# Designing a minibinder against a universal stress protein

The target is a universal stress protein from Pseudomonadota.

Target sequence: MYQHIMVPIDGSETSLHAIEHAKAIGKAFGGSVLVLYVIDPYPFTGIGTDLAYGQAQYVAETSEQARDALARARQELEQAGLQVETLSLEGSIVQNTISQVVQERGIDLVVMASHGRSGLEKFLLGSTTDRVLGSVQVPVLVVRRPDDAASADKTD

Starting binder sequence: MSAEELMELYEEAKERVEELREKDEEEGEILAMYFFLLLVHEYMEAVEEGEDEESIEALYELIEKWAEIYGYKVEYVPKPRR

Predicted complex (target, then binder):
Amino acid sequence: MYQHIMVPIDGSETSLHAIEHAKAIGKAFGGSVLVLYVIDPYPFTGIGTDLAYGQAQYVAETSEQARDALARARQELEQAGLQVETLSLEGSIVQNTISQVVQERGIDLVVMASHGRSGLEKFLLGSTTDRVLGSVQVPVLVVRRPDDAASADKTD
Amino acid sequence: MSAEELMELYEEAKERVEELREKDEEEGEILAMYFFLLLVHEYMEAVEEGEDEESIEALYELIEKWAEIYGYKVEYVPKPRR
């Protein structure tokens, strides 16, 4: 049980918080951890990019952010003695990419953060979390920071 | 493991979590999450094995109770038919 844990991240501090939980779960159950960063290559999402110029620069910058976030997550999980894999994939429909990897890698638990709190992060994480819950047939643990559970005013 | 044994372990686990949280809040939180995921696993197995509806519903109610106590969000677990 819980031998193949997946953690989707987007580089935000909120998404990386899920790594802390996956670390504890992996140690407790003796499971491996796959950290997945999905890059949405769509340049018209209102992130300040235009047509072909913006898309190429956006993908390059996002790929660098993915590499850095995955490296941080790998280091933390490996320091805890866990078997870790990191994966960066492009996917315009993020929950489909997550579902495909769940099936292909035999994932039996997904660990996700409940909140991205700033700007586009908020919309992507909330939307992604809801869609993943409807797309996969394995448990999805949605983790919240303790102070987020107390009041809506603590969500900025 | 039987539903009765799981319920006894649930109450013992809850006591142990609360004792540990008084000494080390982080370690207690980790233990709470560990027992939560064990409970989720038992529920999923009960559904897959086609156990009786009352046992499955009792396990789901324990999942919800544990999630409420320790601040987990329950939207990720398939709900039993009611």
């Amino acid at each position: 049980m819980y031998q193949h844990i997946m953690v989707p991240i987007d580089g935000s501090e909120t998404s990386l918080h899920a790594i802390e939980h996956a670390k504890a779960i992996g140690k407790a159950f003796g499971g491996s951890v796959l950290v997945l960063y999905v890059i949405d290559p769509y340049p018209f999402t209102g992130i300040g990019t235009d047509l072909a110029y913006g898309q190429a620069q956006y993908v390059a910058e996002t790929s660098e952010q993915a590499r850095d976030a995955l490296a941080r997550a790998r280091q933390e999980l490996e320091q805890a003695g866990l078997q870790v894999e990191t994966l960066s994939l492009e996917g315009s429909i993020v929950q489909n990419t997550i579902s495909q990897v769940v099936q292909e890698r035999g994932i039996d638990l997904v660990v996700m953060a409940s909140h991205g709190r700033s700007g586009l992060e908020k919309f992507l994480l909330g939307s992604t979390t809801d869609r993943v819950l409807g797309s996969v047939q394995v448990p999805v643990l949605v983790v919240r920071r303790p102070d987020d559970a107390a009041s809506a005013d603590k969500t900025d | 493991m039987s539903a009765e044994e799981l319920m006894e372990l649930y109450e013992e686990a809850k006591e142990r979590v609360e004792e540990l949280r008084e000494k080390d809040e982080e370690e207690g939180e980790i233990l709470a999450m560990y027992f939560f995921l064990l409970l989720v696993h038992e529920y999923m197995e009960a559904v897959e094995e086609g156990e009786d509806e009352e046992s499955i519903e009792a396990l789901y109610e324990l999942i919800e109770k544990w999630a409420e106590i320790y601040g987990y969000k329950v939207e990720y677990v398939p709900k039993p038919r009611r």

All structures and outcomes here are computed predictions, and none has been measured in an experiment.

## The binder's strand and second helix

Q: How does the E75L, Y76S variant stack up against the starting design?

A: Ahead of it in predicted binding. Binder Glu75 has no steady contact, whereas Leu75 rests on target Val140 and Val142 and pairs backbones with Val140. Ser76 replaces a tyrosine that only grazes the target, and hydrogen-bonds to the backbone of target Leu133 and Val136. The pose shifts, pairing binder Lys73 with target Val142 and bringing binder Val77 onto target Pro139. Shedding charge and bulk may let the strands meet. This variant becomes the parent, the best design so far, on which further mutations are made.

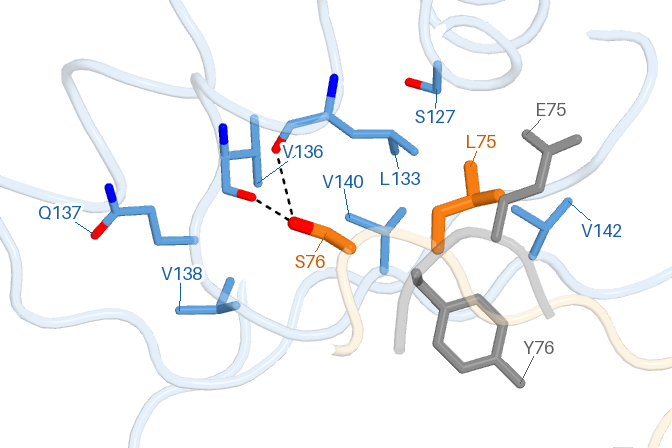
E75L and Y76S near target Leu133, Val140 and Val142, with the old binder laid onto the new pose, old side chains gray, new ones orange and target residues blue. The close-ups each come from a single predicted structure, whose polar contacts are dashed; only those that persist from model to model count as bonds in the text.

Q: Is binding lower or higher after M33Y?

A: Much lower, the prediction says, so the parent stays. Met33, on the binder's second helix, lies against target His21 and Ile25. With tyrosine, the binder cannot be placed reliably. A rigid ring probably fits poorly where flexible methionine can adapt.

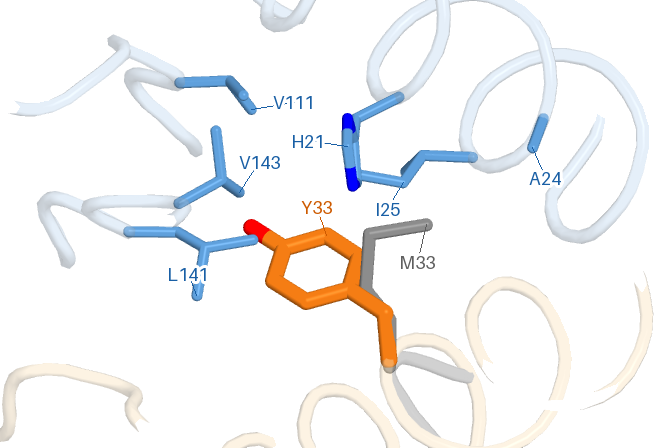
M33Y laid onto the parent's pose, near target His21, Ile25 and Leu141.

Q: How does binding shift, if at all, with E26F and M33K?

A: It is predicted to shift far downward, and neither mutation is kept. Binder Glu26 has no lasting contact to lose, but Lys33 brings a charge to the spot beside target His21 and Ile25. No dependable pose emerges. Burying that charge is the likelier problem, though the mutations are not separated.

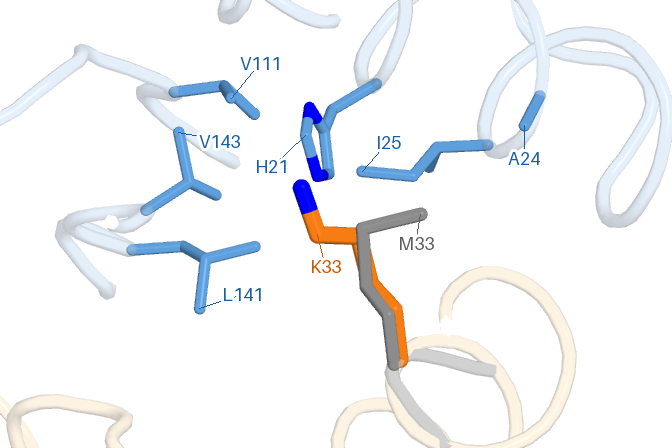
M33K laid onto the parent's pose, near target His21, Ile25 and Leu141.

Q: Is complex formation favoured or disfavoured by V74A?

A: Disfavoured in the model, so valine stays. Binder Val74 only brushes target Pro139 and Val140, and alanine only brushes Val142. Yet the pose moves: despite some new packing, binder Leu75 loses its backbone bond to target Val140, and binder Leu38 leaves target Phe29. Valine's preference for strands may help hold the alignment.

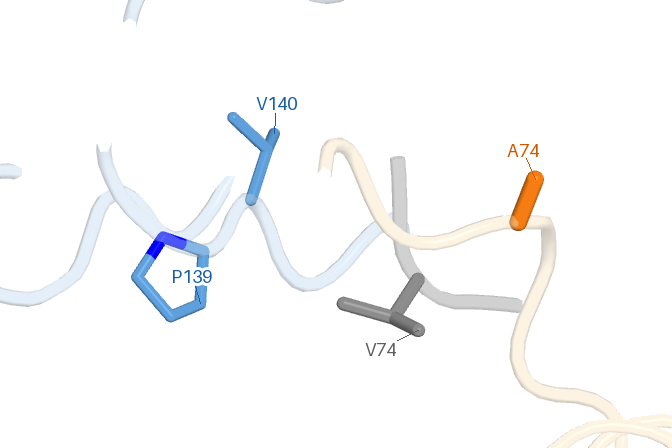
V74A beside target Pro139 and Val140.

## The third helix and the strand beyond it

Q: Does A67G give the target a stronger partner than the parent?

A: Yes, a stronger one by prediction, and it becomes the parent. Neither alanine nor glycine at this third-helix position holds a contact with the target. Elsewhere, binder Gly71 gains a backbone bond to target Arg144 and binder Tyr72 settles on target Val143, while binder Ser76 releases target Val136. The effect looks indirect, perhaps because glycine lets the start of the strand adjust.

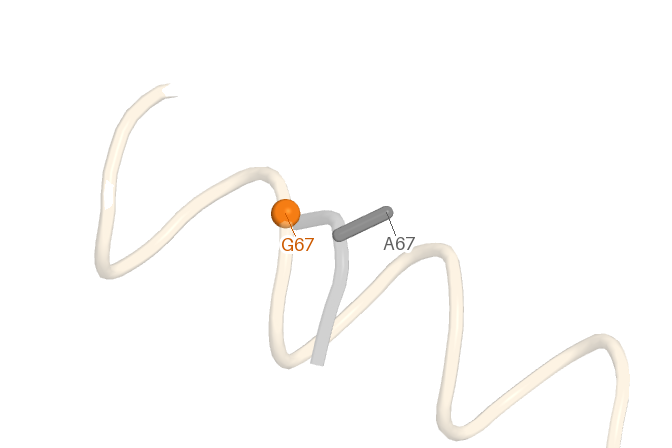
A67G, with no target residue close enough to draw.

Q: Does K73E make the binder–target association less stable?

A: No, computed stability is about the same, and the parent keeps lysine. Either residue bonds to target Val142 through the backbone, which may explain why reversing the side chain's charge matters so little.

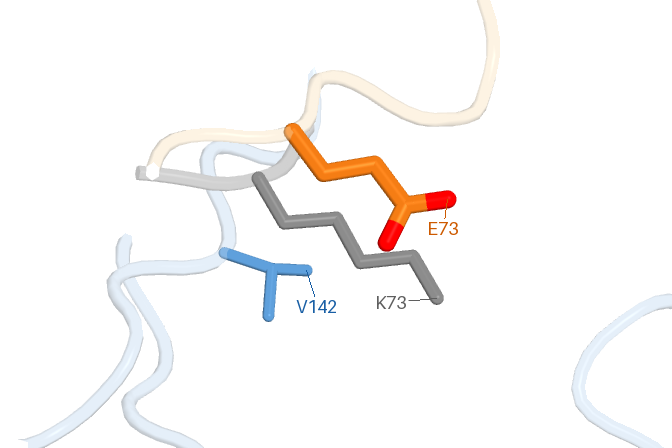
K73E beside target Val142.

Q: How does the V74T, L75M variant compare with the parent?

A: Far behind in predicted binding, and it is dropped. Binder Met75 keeps leucine's contacts, but Thr74 gives up valine's packing against target Pro139. Binder Gly71 loses target Arg144, and binder Ser76 switches its hydrogen bond from target Leu133 to Val140. The strand pairing seems disturbed, and either mutation could be responsible.

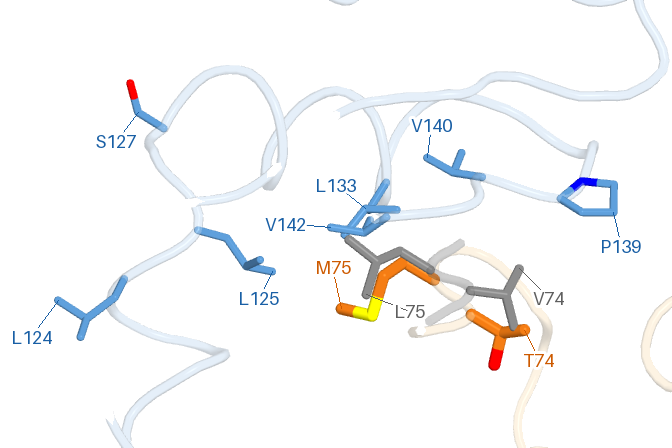
V74T and L75M near target Leu133, Pro139, Val140 and Val142.

Q: Is binding lower or higher after Y72R and K73E?

A: Much lower in the model, so the parent stands. Binder Tyr72 lies on target Leu141 and Val143, while arginine finds no steady partner. Glu73 retains the backbone bond to target Val142, but binder Leu37, Met44 and Gly71 all lose contacts. Since K73E alone is neutral, the likely cause is trading an aromatic ring for a charge on a hydrophobic patch.

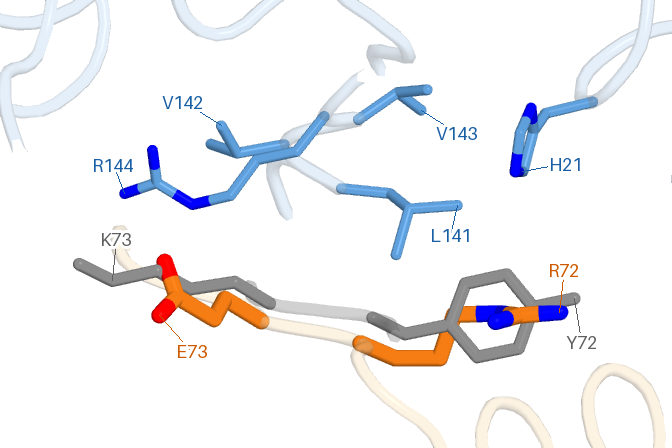
Y72R and K73E near target Leu141, Val142 and Val143.

Q: Which way, if any, does binding shift with L75D?

A: Sharply downward, as computed, and leucine stays. Binder Leu75 touches target Leu133 and Val142 and pairs with Val140; aspartate leaves no trustworthy pose. Its short, charged side chain is probably costly to remove from water here, and it also suits strands poorly.

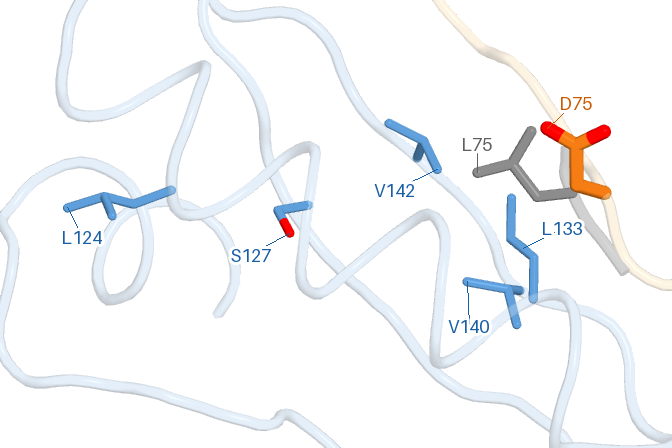
L75D near target Leu133, Val140 and Val142.

## The helix face, the strand and the following loop

Q: Do L37V, L75T and S76K together favour or disfavour complex formation?

A: They are predicted to disfavour it heavily, and none is kept. In the parent, Leu37 nestles among target Tyr2, Ile25, Phe29, Leu109 and Leu141, while binder Leu75 and Ser76 both meet target Leu133. The variant has no reliable pose. Shorter valine may underfill the pocket, but the other mutations could matter as much.

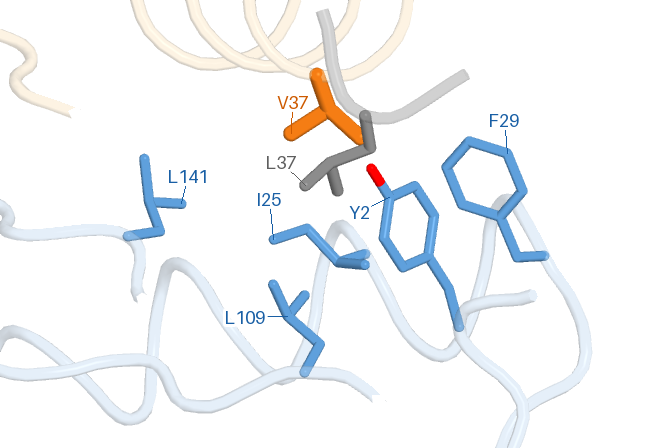
L37V among target Tyr2, Ile25, Phe29, Leu109 and Leu141.

Q: Do H41M and V77L give the target a stronger partner?

A: No, the model gives a weaker one, and the parent remains. Binder Met41 still lies against target Met1 and Tyr2 but lacks the hydrogen bond to Tyr2 seen with histidine. Leu77 loses valine's contact with target Pro139. Binder Met33 and Leu37 also lose some packing, which gains at Met44 and Ser76 apparently do not offset.

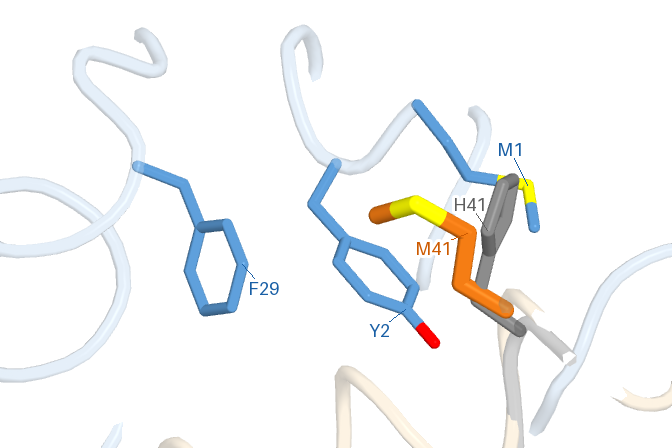
H41M beside target Met1, Tyr2 and Phe29.

Q: Do L75E and S76Y make the association less stable?

A: Yes, far less stable by prediction, so this return to the starting residues is dropped. Binder Glu75 keeps the backbone bond to target Val140 but loses the packing against Leu133 and Val142. Binder Tyr76 touches target Leu133 without serine's hydrogen bonds to Leu133 and Val138. Backbone pairing seems unable to compensate for charge and bulk here.

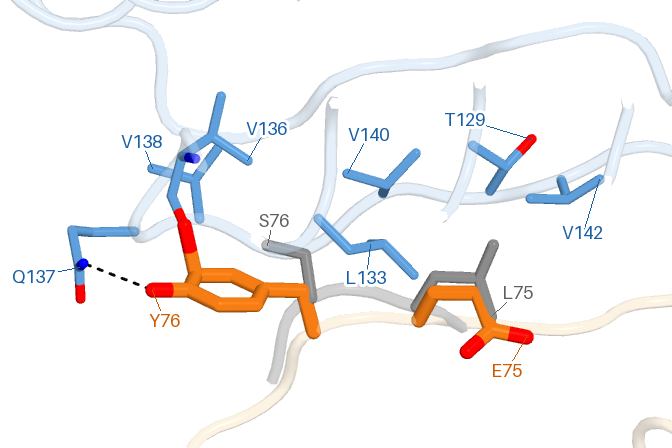
L75E and S76Y near target Leu133, Val138, Val140 and Val142.

Q: Where does the V74K, L75Y variant stand against the parent?

A: Far behind in expected binding, and it is set aside. The parent's Val74 and Leu75 cover target Pro139, Leu133 and Val142, whereas the variant cannot be positioned with confidence. A charge beside proline, a bulky ring, or both may obstruct the pairing.

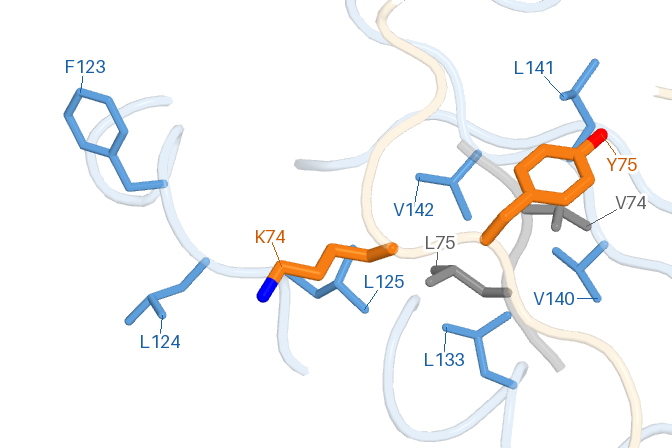
V74K and L75Y near target Leu133, Val140 and Val142.

Q: Is binding lower or higher after Y34L, L75G and S76G?

A: Higher, as predicted for the three together, and this becomes the parent. Binder Leu34 covers target Ala28 and Phe29 as tyrosine does. Gly75 keeps the backbone bond to target Val140 without leucine's packing, and Gly76 loses serine's hydrogen bonds, merely skimming the target. Binder Lys73 gains contact with target Phe123. These contacts do not readily explain the improvement, and no single mutation can take the credit.

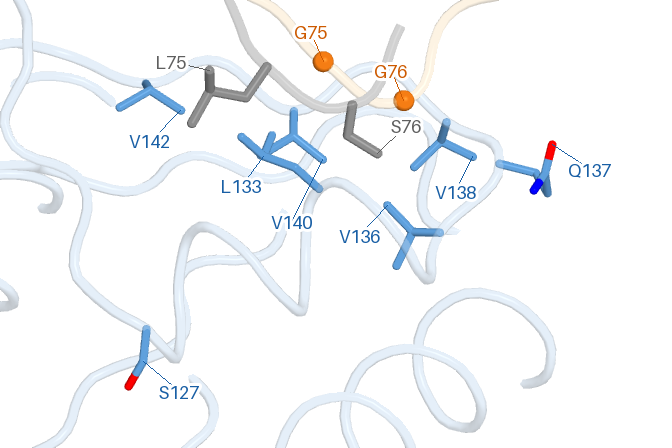
L75G and S76G near target Leu133, Val138, Val140 and Val142.

Q: How does binding shift, if at all, with G75L, V77I and R81P?

A: It hardly shifts in the model, so the parent is retained. Binder Leu75 adds packing against target Leu124 and Val142, Ile77 takes valine's place on target Pro139, and binder position 81 stays out of contact. However, binder Gly71 loses target Arg144 and binder Lys73 loses target Phe123. Gains and losses may cancel.

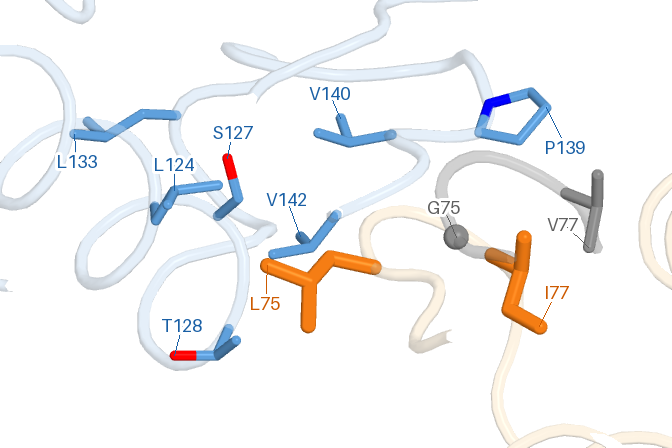
G75L and V77I near target Leu124, Pro139 and Val142.

Q: Is complex formation favoured or disfavoured by G76Y?

A: Disfavoured by prediction, so glycine stays. Tyrosine leans on target Gln137 and Val138, which glycine only skims, but binder Gly71, Lys73 and Val77 lose their respective contacts with target Arg144, Phe123 and Pro139. A large ring in this loop may lever the strand out of position.

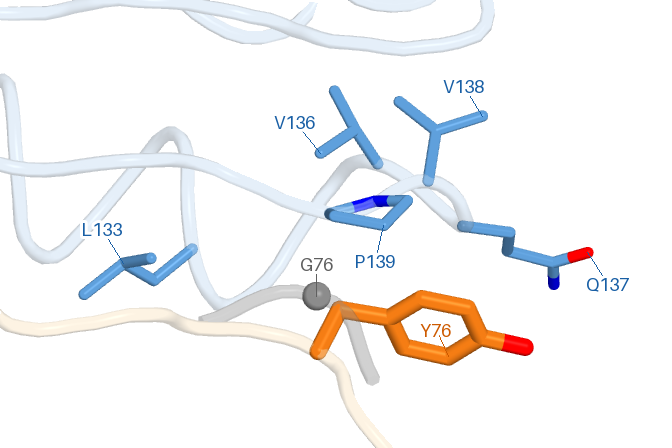
G76Y beside target Gln137, Val138 and Pro139.

## Along the second helix and the strand

Q: Do M44R, K73P and V77S give the target a stronger partner?

A: No, a far weaker one is predicted, and none is carried forward. The parent's Met44 and Val77 both touch target Pro139, and its Lys73 meets target Phe123 and pairs with Val142. No convincing pose remains. Proline lacks the backbone NH used in strand pairing, and the other mutations make hydrophobic contacts polar, so each could contribute.

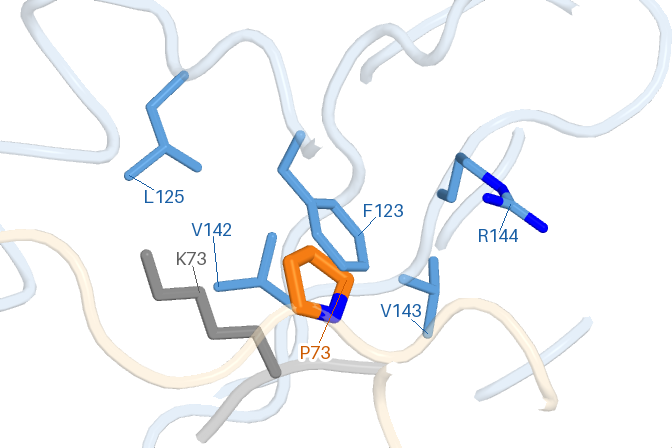
K73P laid onto the parent's pose, near target Phe123, Val142 and Arg144.

Q: Do L34P, K73E and G76S make the association less stable?

A: Yes, much less stable as modelled, and the parent stays. Binder Pro34 still touches target Ala28 and Phe29, Glu73 trades target Phe123 for a salt bridge with Arg144, and Ser76 bonds to target Leu133. But binder Ile30, Val40 and Tyr72 lose packing. Glu73 and Ser76 are tolerated in earlier variants, so proline distorting the second helix is the leading suspect.

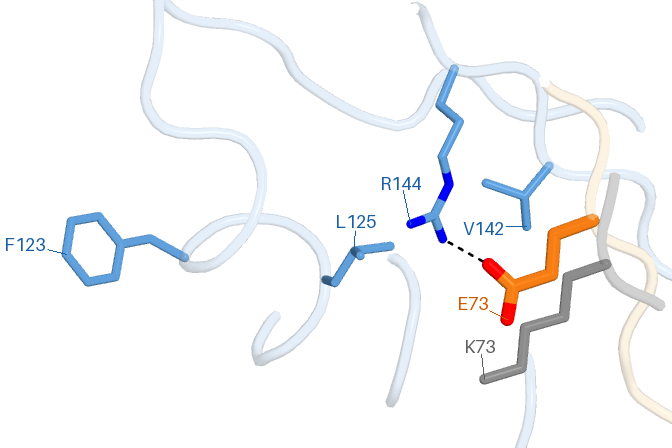
K73E near target Phe123, Val142 and Arg144.

Q: How does the I30L variant stack up against the parent?

A: Roughly level in predicted binding, and isoleucine is kept. Binder Ile30 rests on target Ala24, which leucine scarcely reaches. Close packing at this spot appears to matter little.

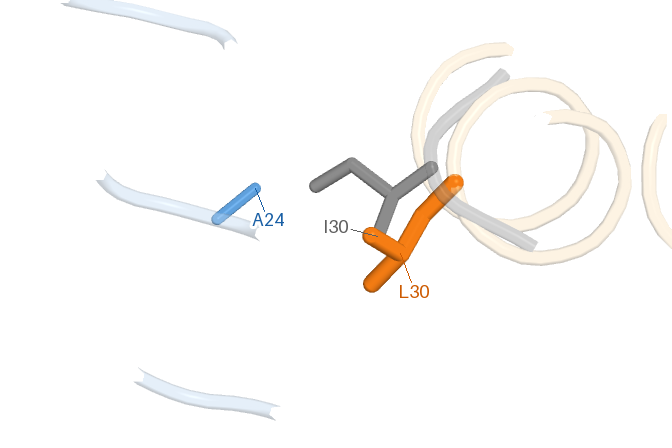
I30L beside target Ala24.

## The whole interface

The best design overall is the Y34L, L75G, S76G variant. Relative to the start it carries Y34L, A67G, E75G and Y76G, and it is predicted to bind far better, with a confidently modelled interface.

Final binder sequence: MSAEELMELYEEAKERVEELREKDEEEGEILAMLFFLLLVHEYMEAVEEGEDEESIEALYELIEKWGEIYGYKVGGVPKPRR

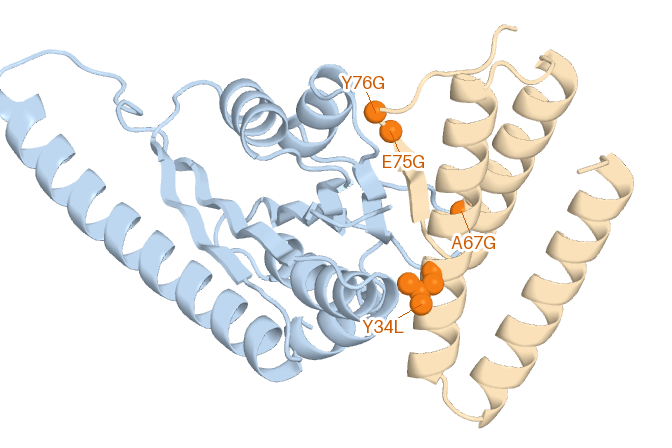
The final complex, with the target pale blue, the binder pale orange and side chains that differ from the start as orange spheres.

The predictions favour a binder that lays a hydrophobic helix face on the target and pairs a strand beside it. On the helix, Leu37 sits among target Tyr2, Ile25, Leu109 and Leu141, and flexible Met33 meets target His21, Ile25 and Leu141. Binder His41 packs and hydrogen-bonds at the target's N-terminus. Nonpolar side chains at binder positions 30, 34, 36, 38, 40 and 44 complete the face.

Along the strand, binder Gly71, Lys73 and Gly75 bond through their backbones to target Arg144, Val142 and Val140. The models favour supporting this pairing with aromatic Tyr72 over target Leu141 and Val143, valines at binder positions 74 and 77 against target Pro139, and glycine at binder position 67, outside the interface. On the binder, position 73 accepts lysine or glutamate, 75 does well with glycine or leucine, and 76 suits a small residue such as glycine or serine.

The predictions argue against tyrosine at binder positions 33 and 76, alanine at 74 and an acidic residue at 75. Combined mutations also suggest avoiding charges at the hydrophobic contacts and proline within the helix or paired strand. Added side-chain packing appears to bring no benefit when it costs the backbone pairing.